Nanobody substitutions against a phage protein from Streptomycetaceae

A surface that mixes nonpolar and charged side chains poses a double problem: a binder has to cover the greasy parts closely without taking water from polar groups and leaving them unpaired. The site on this target, a phage protein from Streptomycetaceae, was such a surface, built from helices and neighboring loops.

Target sequence, which may be a single domain of the protein: MSLGTAHVSRALDVARDWKPPRDLPSERRSSFSIELARAQVWAGLMDDAFESLKAARRVAPQHTREHPWAREDTATLRRLKRADAEELTAFAAWIGAV

Starting nanobody (VHH): QVQLVESGGGLVQAGGSLRLSCAASGSISSILLVGWYRQAPGKQRELVAVILSSGATLYADSVEGRSTISSDNAKNTVYLQLSSLKPEDTAVYYCNAGARGSGRTPSFREYWGQGTQVTVSS

The two are predicted to dock like this:
């Protein structure tokens, strides 16, 4: 999907490359990635959204696994992406997304 | 639809502070992020700060440490607190909201306020 405006896309591009301060708790850093993934799903940036969900898991796996947005967005990505994404399928099984 | 109205700009001496406000109305539950941008004379509009609907924040390098973005959900308002202002911060500051579109396929809509002028004198 192509975004029709440059400014929201620019904010999401900057957010994709930005790292939360390391002195924040891991759950706060994970929540940033989960929320970024949510915006990326709705903007149609499916690959970026999955990378953000994986980043959230690397930072705080239990927090990510329990987060309703992470589960919901994983299910959305599975529905919208082609079926042969083995890594996404494994992630979906791990987080309990149907 | 989402409507955004900025306020709080003005003339301020270098080293001073201002708090900009962005009041949102309409379909505000659809907003996923709010960004503050600025456009100086002769320059392209640039990102200053972003707040996600959860309250997570990020800042452009040029203003990191000199600004705080925050929200007051009871007032449906996002703030940008600017401090240690420099003449180079002179610009029109714009509030921007990215919001979920409707329908079964995810889509995203963008809304802008009218802008508020910040002028920093030396």
């Amino acid at each position: 999907m192509s975004l029709g405006t440059a400014h929201v896309s620019r904010a999401l591009d900057v957010a994709r490359d930005w790292k939360p301060p390391r002195d924040l708790p891991s759950e706060r850093r994970s929540s940033f990635s989960i929320e970024l993934a949510r915006a990326q799903v709705w903007a149609g940036l499916m690959d970026d959204a999955f990378e953000s969900l994986k980043a959230a898991r690397r930072v705080a796996p239990q927090h990510t696994r329990e987060h309703p947005w992470a589960r919901e967005d994983t299910a959305t990505l599975r529905r919208l992406k082609r079926a042969d994404a083995e890594e996404l399928t494994a992630f979906a099984a791990w987080i309990g997304a149907v | 639809q989402v409507q955004l109205v900025e306020s709080g700009g003005g003339l301020v001496q270098a080293g001073g502070s201002l708090r900009l406000s962005c009041a949102a109305s309409g379909s505000i539950s659809s907003i996923l992020l709010v960004g503050w941008y600025r456009q100086a004379p002769g320059k392209q509009r640039e990102l200053v700060a972003v707040i996600l609907s959860s309250g997570a924040t990020l800042y452009a390098d040029s203003v990191e440490g000199r600004s705080t973005i925050s929200s007051d959900n009871a007032k449906n308002t996002v703030y940008l607190q600017l401090s240690s202002l420099k003449p180079e911060d002179t610009a029109v500051y714009y509030c921007n909201a990215g919001a979920r579109g409707s329908g079964r396929t995810p889509s995203f809509r963008e809304y802008w306020g009218q802008g508020t002028q910040v002028t920093v004198s030396s």

Residues were numbered sequentially along each chain, not by an antibody scheme. All structures were computed models, and all effects on binding were predictions that were not tested by experiment. Each candidate was made from the best design so far, the incumbent, and compared with it. The first incumbent was the starting nanobody, which could not be placed reliably on the target.

1. G98D put an acidic side chain on Gly98 in the binder's CDR3, a residue whose contacts were unknown for lack of a dependable starting pose. The candidate scored below the incumbent. Its placement was also uncertain, so no contact explained the result.

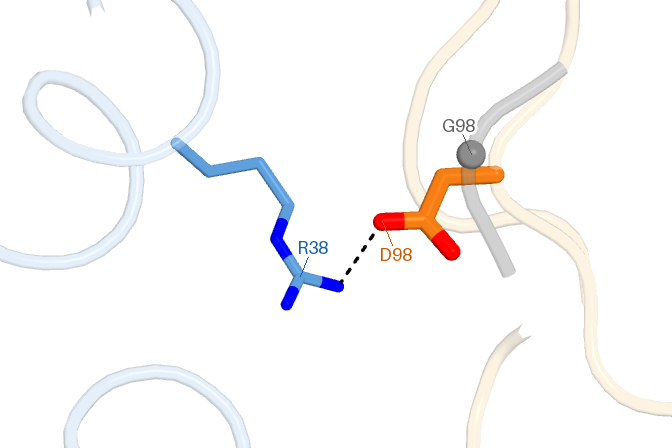
G98D near target Arg38, with the old binder laid onto the new pose and, as in all close-ups, the old side chain gray, the new one orange and target residues blue. Here and below, any dashes link polar atoms that lie close in one sampled model; the text follows the consensus of the predictions, so the two can differ.

2. F108H+E110M changed CDR3 by making Phe108 more polar and removing the charge of Glu110. Neither had an identifiable partner on the target. This pair scored below the starting design. The complex remained poorly defined, and the effects of the two substitutions could not be separated.

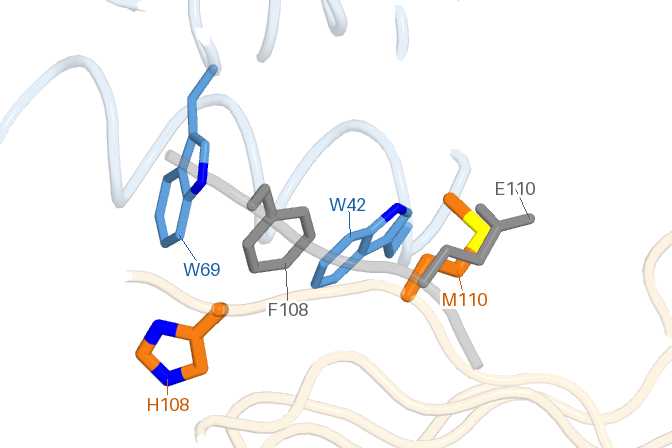
F108H+E110M near target Trp42 and Trp69, with the old binder laid onto the new pose.

3. L58V shortened Leu58 in CDR2, whose contacts were likewise undefined. The candidate scored far above the incumbent and replaced it. The nanobody now took a well-defined position, with Val58 resting against target Val14, Ala15, Trp18 and Phe32. A compact, beta-branched side chain probably fitted this nonpolar patch better than the longer leucine, although there was no trustworthy earlier pose for comparison.

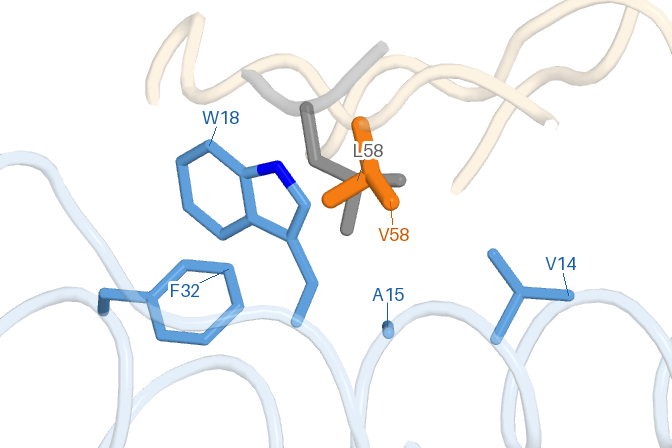
L58V with target Val14, Ala15, Trp18 and Phe32.

4. L52F+F108Y enlarged one residue in CDR2 and one in CDR3. Leu52 had lain against target Phe32 and Glu35. Phe108 had touched target Val8, Trp42 and Ala43, with a backbone-to-backbone hydrogen bond to Trp42. Scoring far above the incumbent, the pair was carried forward alongside L58V. Phe52 kept the leucine's partners and added target Ala15 and Leu36. Tyr108 retained Trp42, Ala43 and the backbone bond, and exchanged Val8 for target His7 and Leu12. Elsewhere, binder Ser107 gained a main-chain hydrogen bond with Trp42, binder Tyr37 traded its contacts with His7 for packing against target Arg10, and binder Glu110 left target Thr5. The larger side chains plausibly covered more nonpolar surface, but neither substitution could be credited alone.

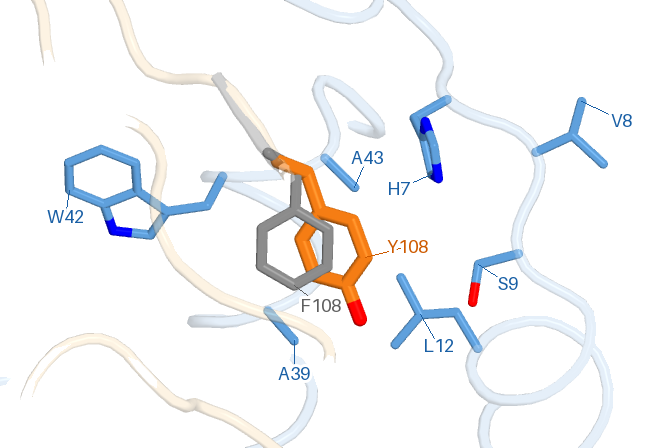
F108Y with target His7, Val8, Leu12, Trp42 and Ala43.

5. V58L restored the original leucine in CDR2, where Val58 was in contact with target Ala15, Trp18 and Phe32. The reversion scored below the incumbent. Leu58 reached Val14, Ala15 and Trp18 on the target but missed Phe32. Binder Phe52 lost Ala15, and target His7 lost its packing with binder Tyr108 and its hydrogen bond from binder Glu110, which now touched target Val8. Valine had thus been preferred in two backgrounds, suggesting that shape mattered more here than nonpolar bulk.

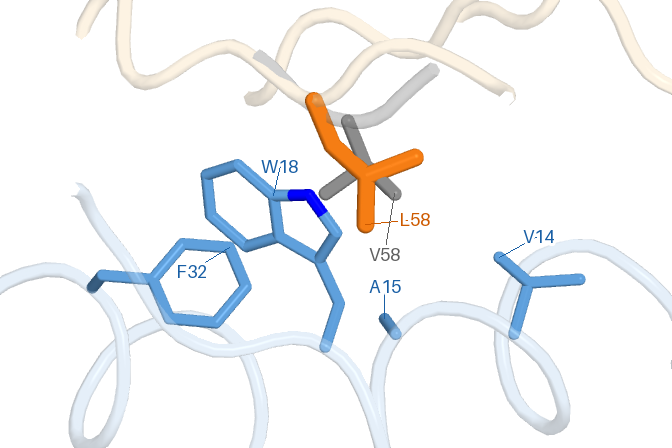
V58L with target Val14, Ala15, Trp18 and Phe32.

6. L32E+S54Y placed a charge in CDR1 and an aromatic ring in CDR2. Leu32 had nestled against target Arg38, Ala39 and Trp42, while Ser54 had hydrogen-bonded to target Glu35 through both side chain and backbone. The candidate scored far below the incumbent. Glu32 only grazed Arg38, despite their opposite charges, and left Ala39 and Trp42. Tyr54 leaned on target Glu35 and Trp69 without the serine's hydrogen bonds. Among other changes, binder Tyr37 moved from target Arg10 back to His7, and binder Phe52 lost target Phe32. Either the lost leucine packing or the lost bonds to Glu35 could have been responsible.

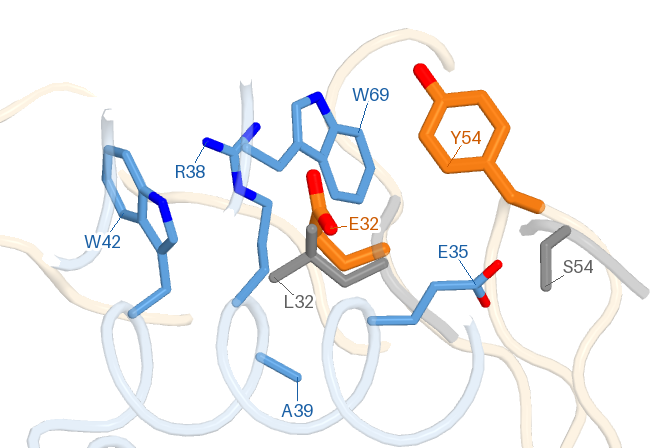
L32E+S54Y with target Glu35, Arg38, Ala39, Trp42 and Trp69.

7. P106L replaced Pro106 in CDR3, whose ring had sat against target Val41, Trp42 and Leu80. It scored about level with the incumbent, and proline stayed. Leu106 kept Trp42, touched target Met1 and formed main-chain hydrogen bonds with target Ser2 and Gly4. Binder Thr105 also bonded to Ser2, while binder Ser107 lost its backbone bond with Trp42. The new contacts at the start of the target chain may have roughly offset those given up on the helices.

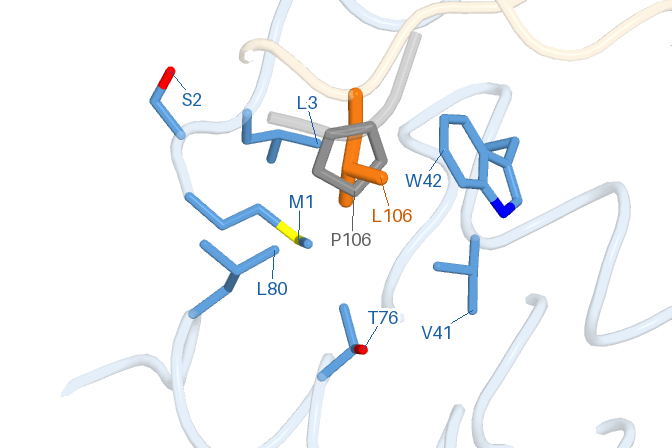
P106L with target Met1, Ser2, Val41, Trp42 and Leu80.

8. S54A removed the hydroxyl of Ser54 in CDR2, which, like that residue's backbone, had hydrogen-bonded to target Glu35. The candidate scored above the incumbent and took its place. Ala54 preserved the backbone bond and packed against Glu35 and target Trp69. Binder Ala56 gained its own backbone bond to Glu35, although binder Phe52 lost target Phe32. The hydroxyl was apparently dispensable because the loop's main chain could satisfy the carboxylate, leaving a methyl group to meet the tryptophan. Tyrosine had reached the same partners in candidate 6, but without the backbone bond.

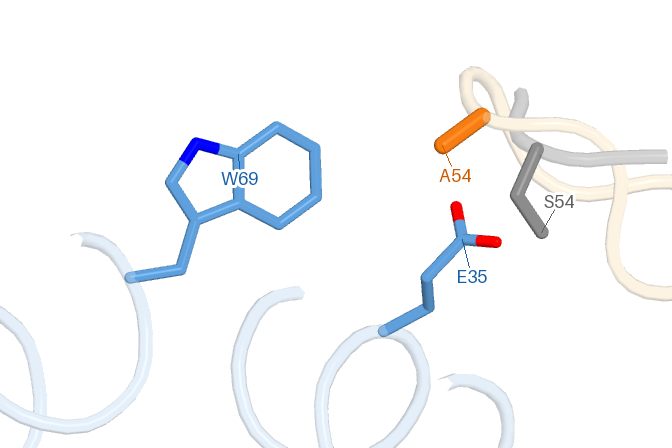
S54A with target Glu35 and Trp69.

9. L32I+L33I exchanged adjacent CDR1 leucines for their beta-branched isomer. Leu32 had contacted target Arg38, Ala39 and Trp42, and Leu33 had contacted target Leu12. Together the substitutions scored far below the incumbent. Ile32 held Ala39 and Trp42 but lost Arg38, Ile33 only brushed target Ala11 and Leu12, and binder Tyr108 lost target His7. Since size and hydrophobicity hardly changed, the position of the branch was the likely cause, at one site or both.

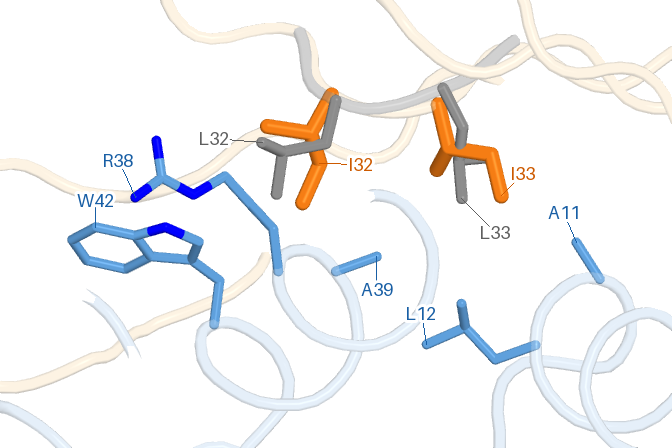
L32I+L33I with target Ala11, Leu12, Arg38, Ala39 and Trp42.

10. V50A+G55S trimmed one CDR2 residue and enlarged another. Val50 had packed against target Ala11, and the Gly55 backbone had hydrogen-bonded to target Glu35. This candidate scored below the incumbent. Ala50 and Ser55 made only marginal contact with those partners, and binder Ala54 lost its backbone bond to Glu35. Binder Leu47 and Phe52 picked up some packing, but binder Tyr108 lost target Leu12 and binder Glu110 lost its bond to target His7. Alanine may have left a gap, or serine may have disturbed a turn that suited glycine; the pair did not distinguish these possibilities.

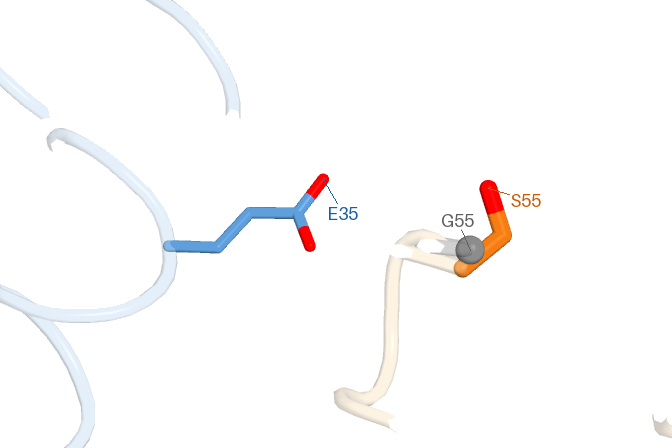
G55S with target Glu35.

11. P106E introduced a carboxylate at Pro106 in CDR3, which in this incumbent rested on target Trp42 and Leu80. The substitution scored below the incumbent. Glu106 merely skimmed target Val41, Trp42 and Leu80, and the hydrogen bond from binder Glu110 to target His7 disappeared. A charged group probably suited this nonpolar patch poorly and, unlike leucine, brought no compensating contacts.

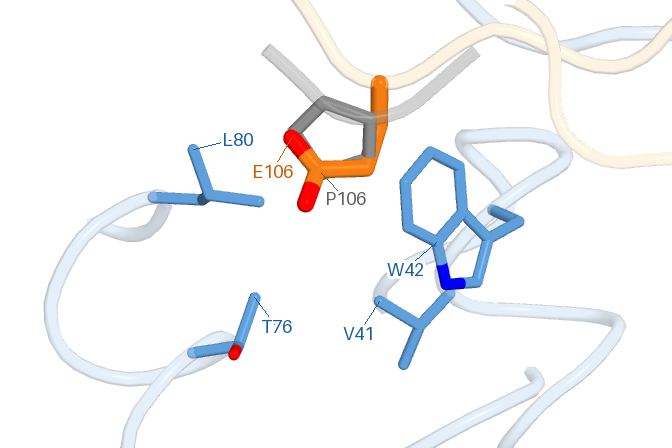
P106E with target Val41, Trp42, Thr76 and Leu80.

12. T105V swapped a hydroxyl for a methyl on Thr105, a CDR3 residue that had touched target Leu3. The candidate scored neither clearly above nor below the incumbent and was not kept. Val105 had no persistent partner on the target, which suggested that the Leu3 contact contributed little.

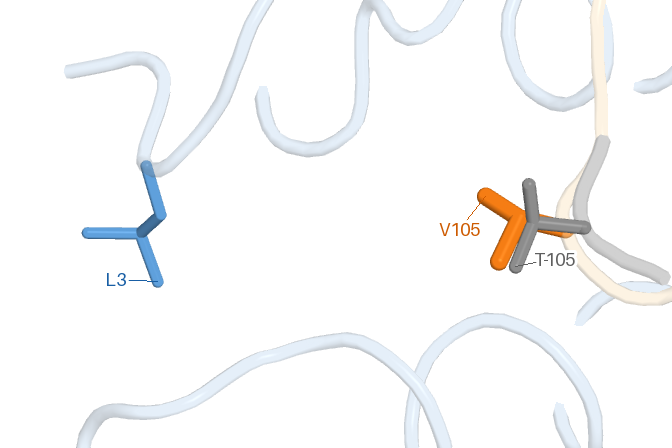
T105V with target Leu3.

13. Y108Q replaced the ring of Tyr108 in CDR3 with a flexible amide. The tyrosine had packed among target His7, Leu12, Trp42 and Ala43 and shared a backbone hydrogen bond with Trp42. The result scored far below the incumbent. Gln108 hydrogen-bonded to target Thr5 and touched Thr5, Val8 and Ala43, but no longer engaged Trp42, and the nanobody shifted on the target. Binder Leu32 lost target Arg38, and binder Tyr37 moved from target Arg10 and Ala11 to His7. The aromatic ring appeared to help set the whole orientation, a role that a new polar contact did not fill.

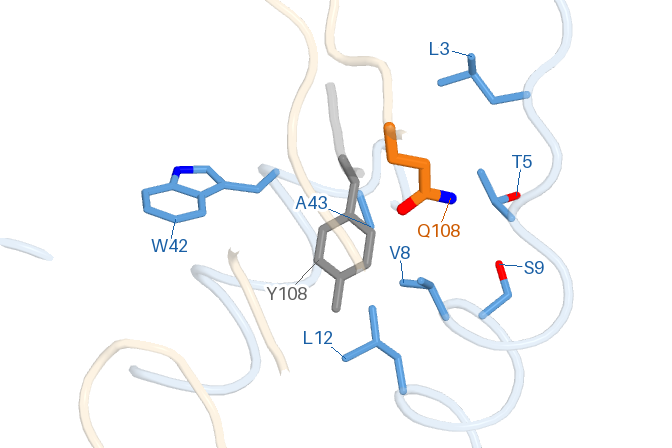
Y108Q with target Thr5, Val8, Leu12, Trp42 and Ala43.

14. Y59F took the hydroxyl off Tyr59 in CDR2, which had made only glancing contact with target Trp18. Candidate and incumbent scored about the same, so tyrosine remained. Phe59 was just as peripheral, consistent with a hydroxyl that had no important role at the interface.

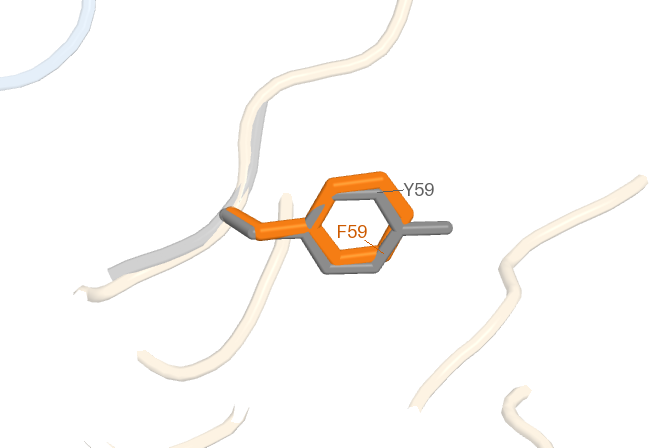
Y59F, with no target residue close enough to be drawn.

15. F52K put a flexible, positively charged side chain in place of Phe52 in CDR2, whose ring had covered target Ala15, Glu35 and Leu36. It scored far below the incumbent. The nanobody could no longer be placed with confidence, so there was no evidence of a salt bridge to Glu35. The likely cost was the removal of nonpolar packing, which both leucine and phenylalanine had supplied, together with the difficulty of burying a charge.

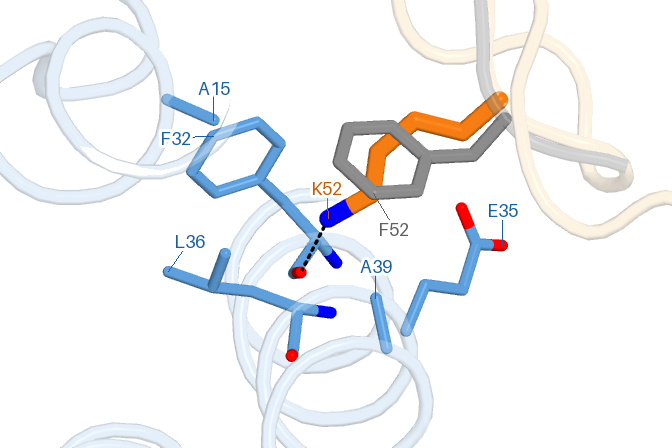
F52K with target Ala15, Phe32, Glu35, Leu36 and Ala39.

16. R100W+E110R altered two charged CDR3 residues. Arg100 had lain against target Trp42, and Glu110 had both touched and hydrogen-bonded to target His7. The pair scored far below the incumbent. No reliable pose remained from which to read new contacts. Tryptophan might have crowded Trp42, or the charge reversal might have spoiled the pairing with His7, but neither was tried alone.

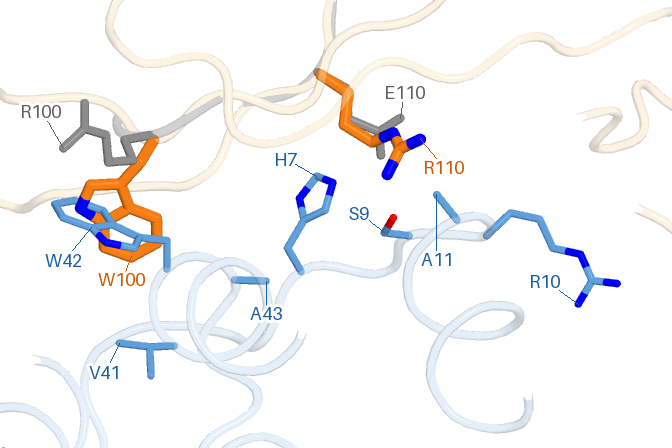
R100W+E110R laid onto the earlier design's pose, with target His7, Arg10, Trp42 and nearby residues.

The best design overall was candidate 8, which carried L52F+S54A+L58V+F108Y. It scored far above the starting nanobody, and its interface was predicted with confidence.

Final sequence: QVQLVESGGGLVQAGGSLRLSCAASGSISSILLVGWYRQAPGKQRELVAVIFSAGATVYADSVEGRSTISSDNAKNTVYLQLSSLKPEDTAVYYCNAGARGSGRTPSYREYWGQGTQVTVSS

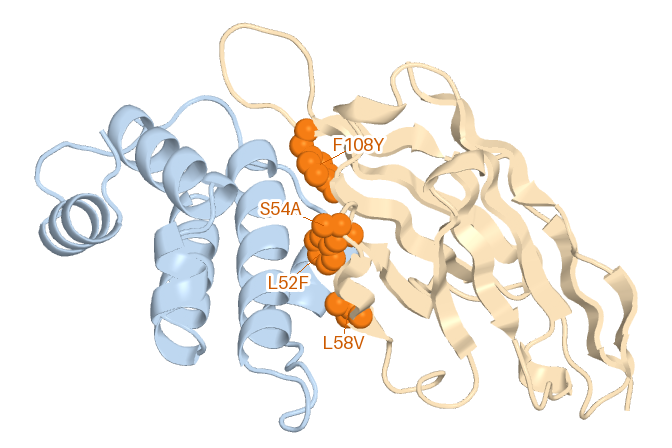
The whole final complex, with the target pale blue, the binder pale orange and the side chains that differ from the start as orange spheres.

Against this target, the predictions favored closely fitted nonpolar side chains supported by backbone hydrogen bonds. In the binder's CDR2, that meant valine rather than leucine at 58, facing target Ala15, Trp18 and Phe32, and a large nonpolar residue such as phenylalanine at 52, facing target Ala15, Glu35 and Leu36. The small binder residues Ala54, Gly55 and Ala56 offered their main chain to Glu35.

Around target Trp42, the favored arrangement had an aromatic residue at binder position 108, backbone bonds from 107 and 108, and leucine at 32, with neighboring Leu33 against target Leu12. Binder Arg100 and Glu110 seemed worth retaining, though they were changed only in pairs of substitutions. Framework residues Tyr37 and Leu47 also met the target but were never varied. Binder positions 59 and 105 tolerated conservative changes, and 106 accepted leucine, all without a gain.

The predictions argued against charges at the binder's packing positions 52 and 106, and probably 32, and against a flexible polar residue at 108. Even swaps between similar nonpolar residues called for care: beta branching improved predicted binding at 58 but greatly reduced it when introduced at 32 and 33 together.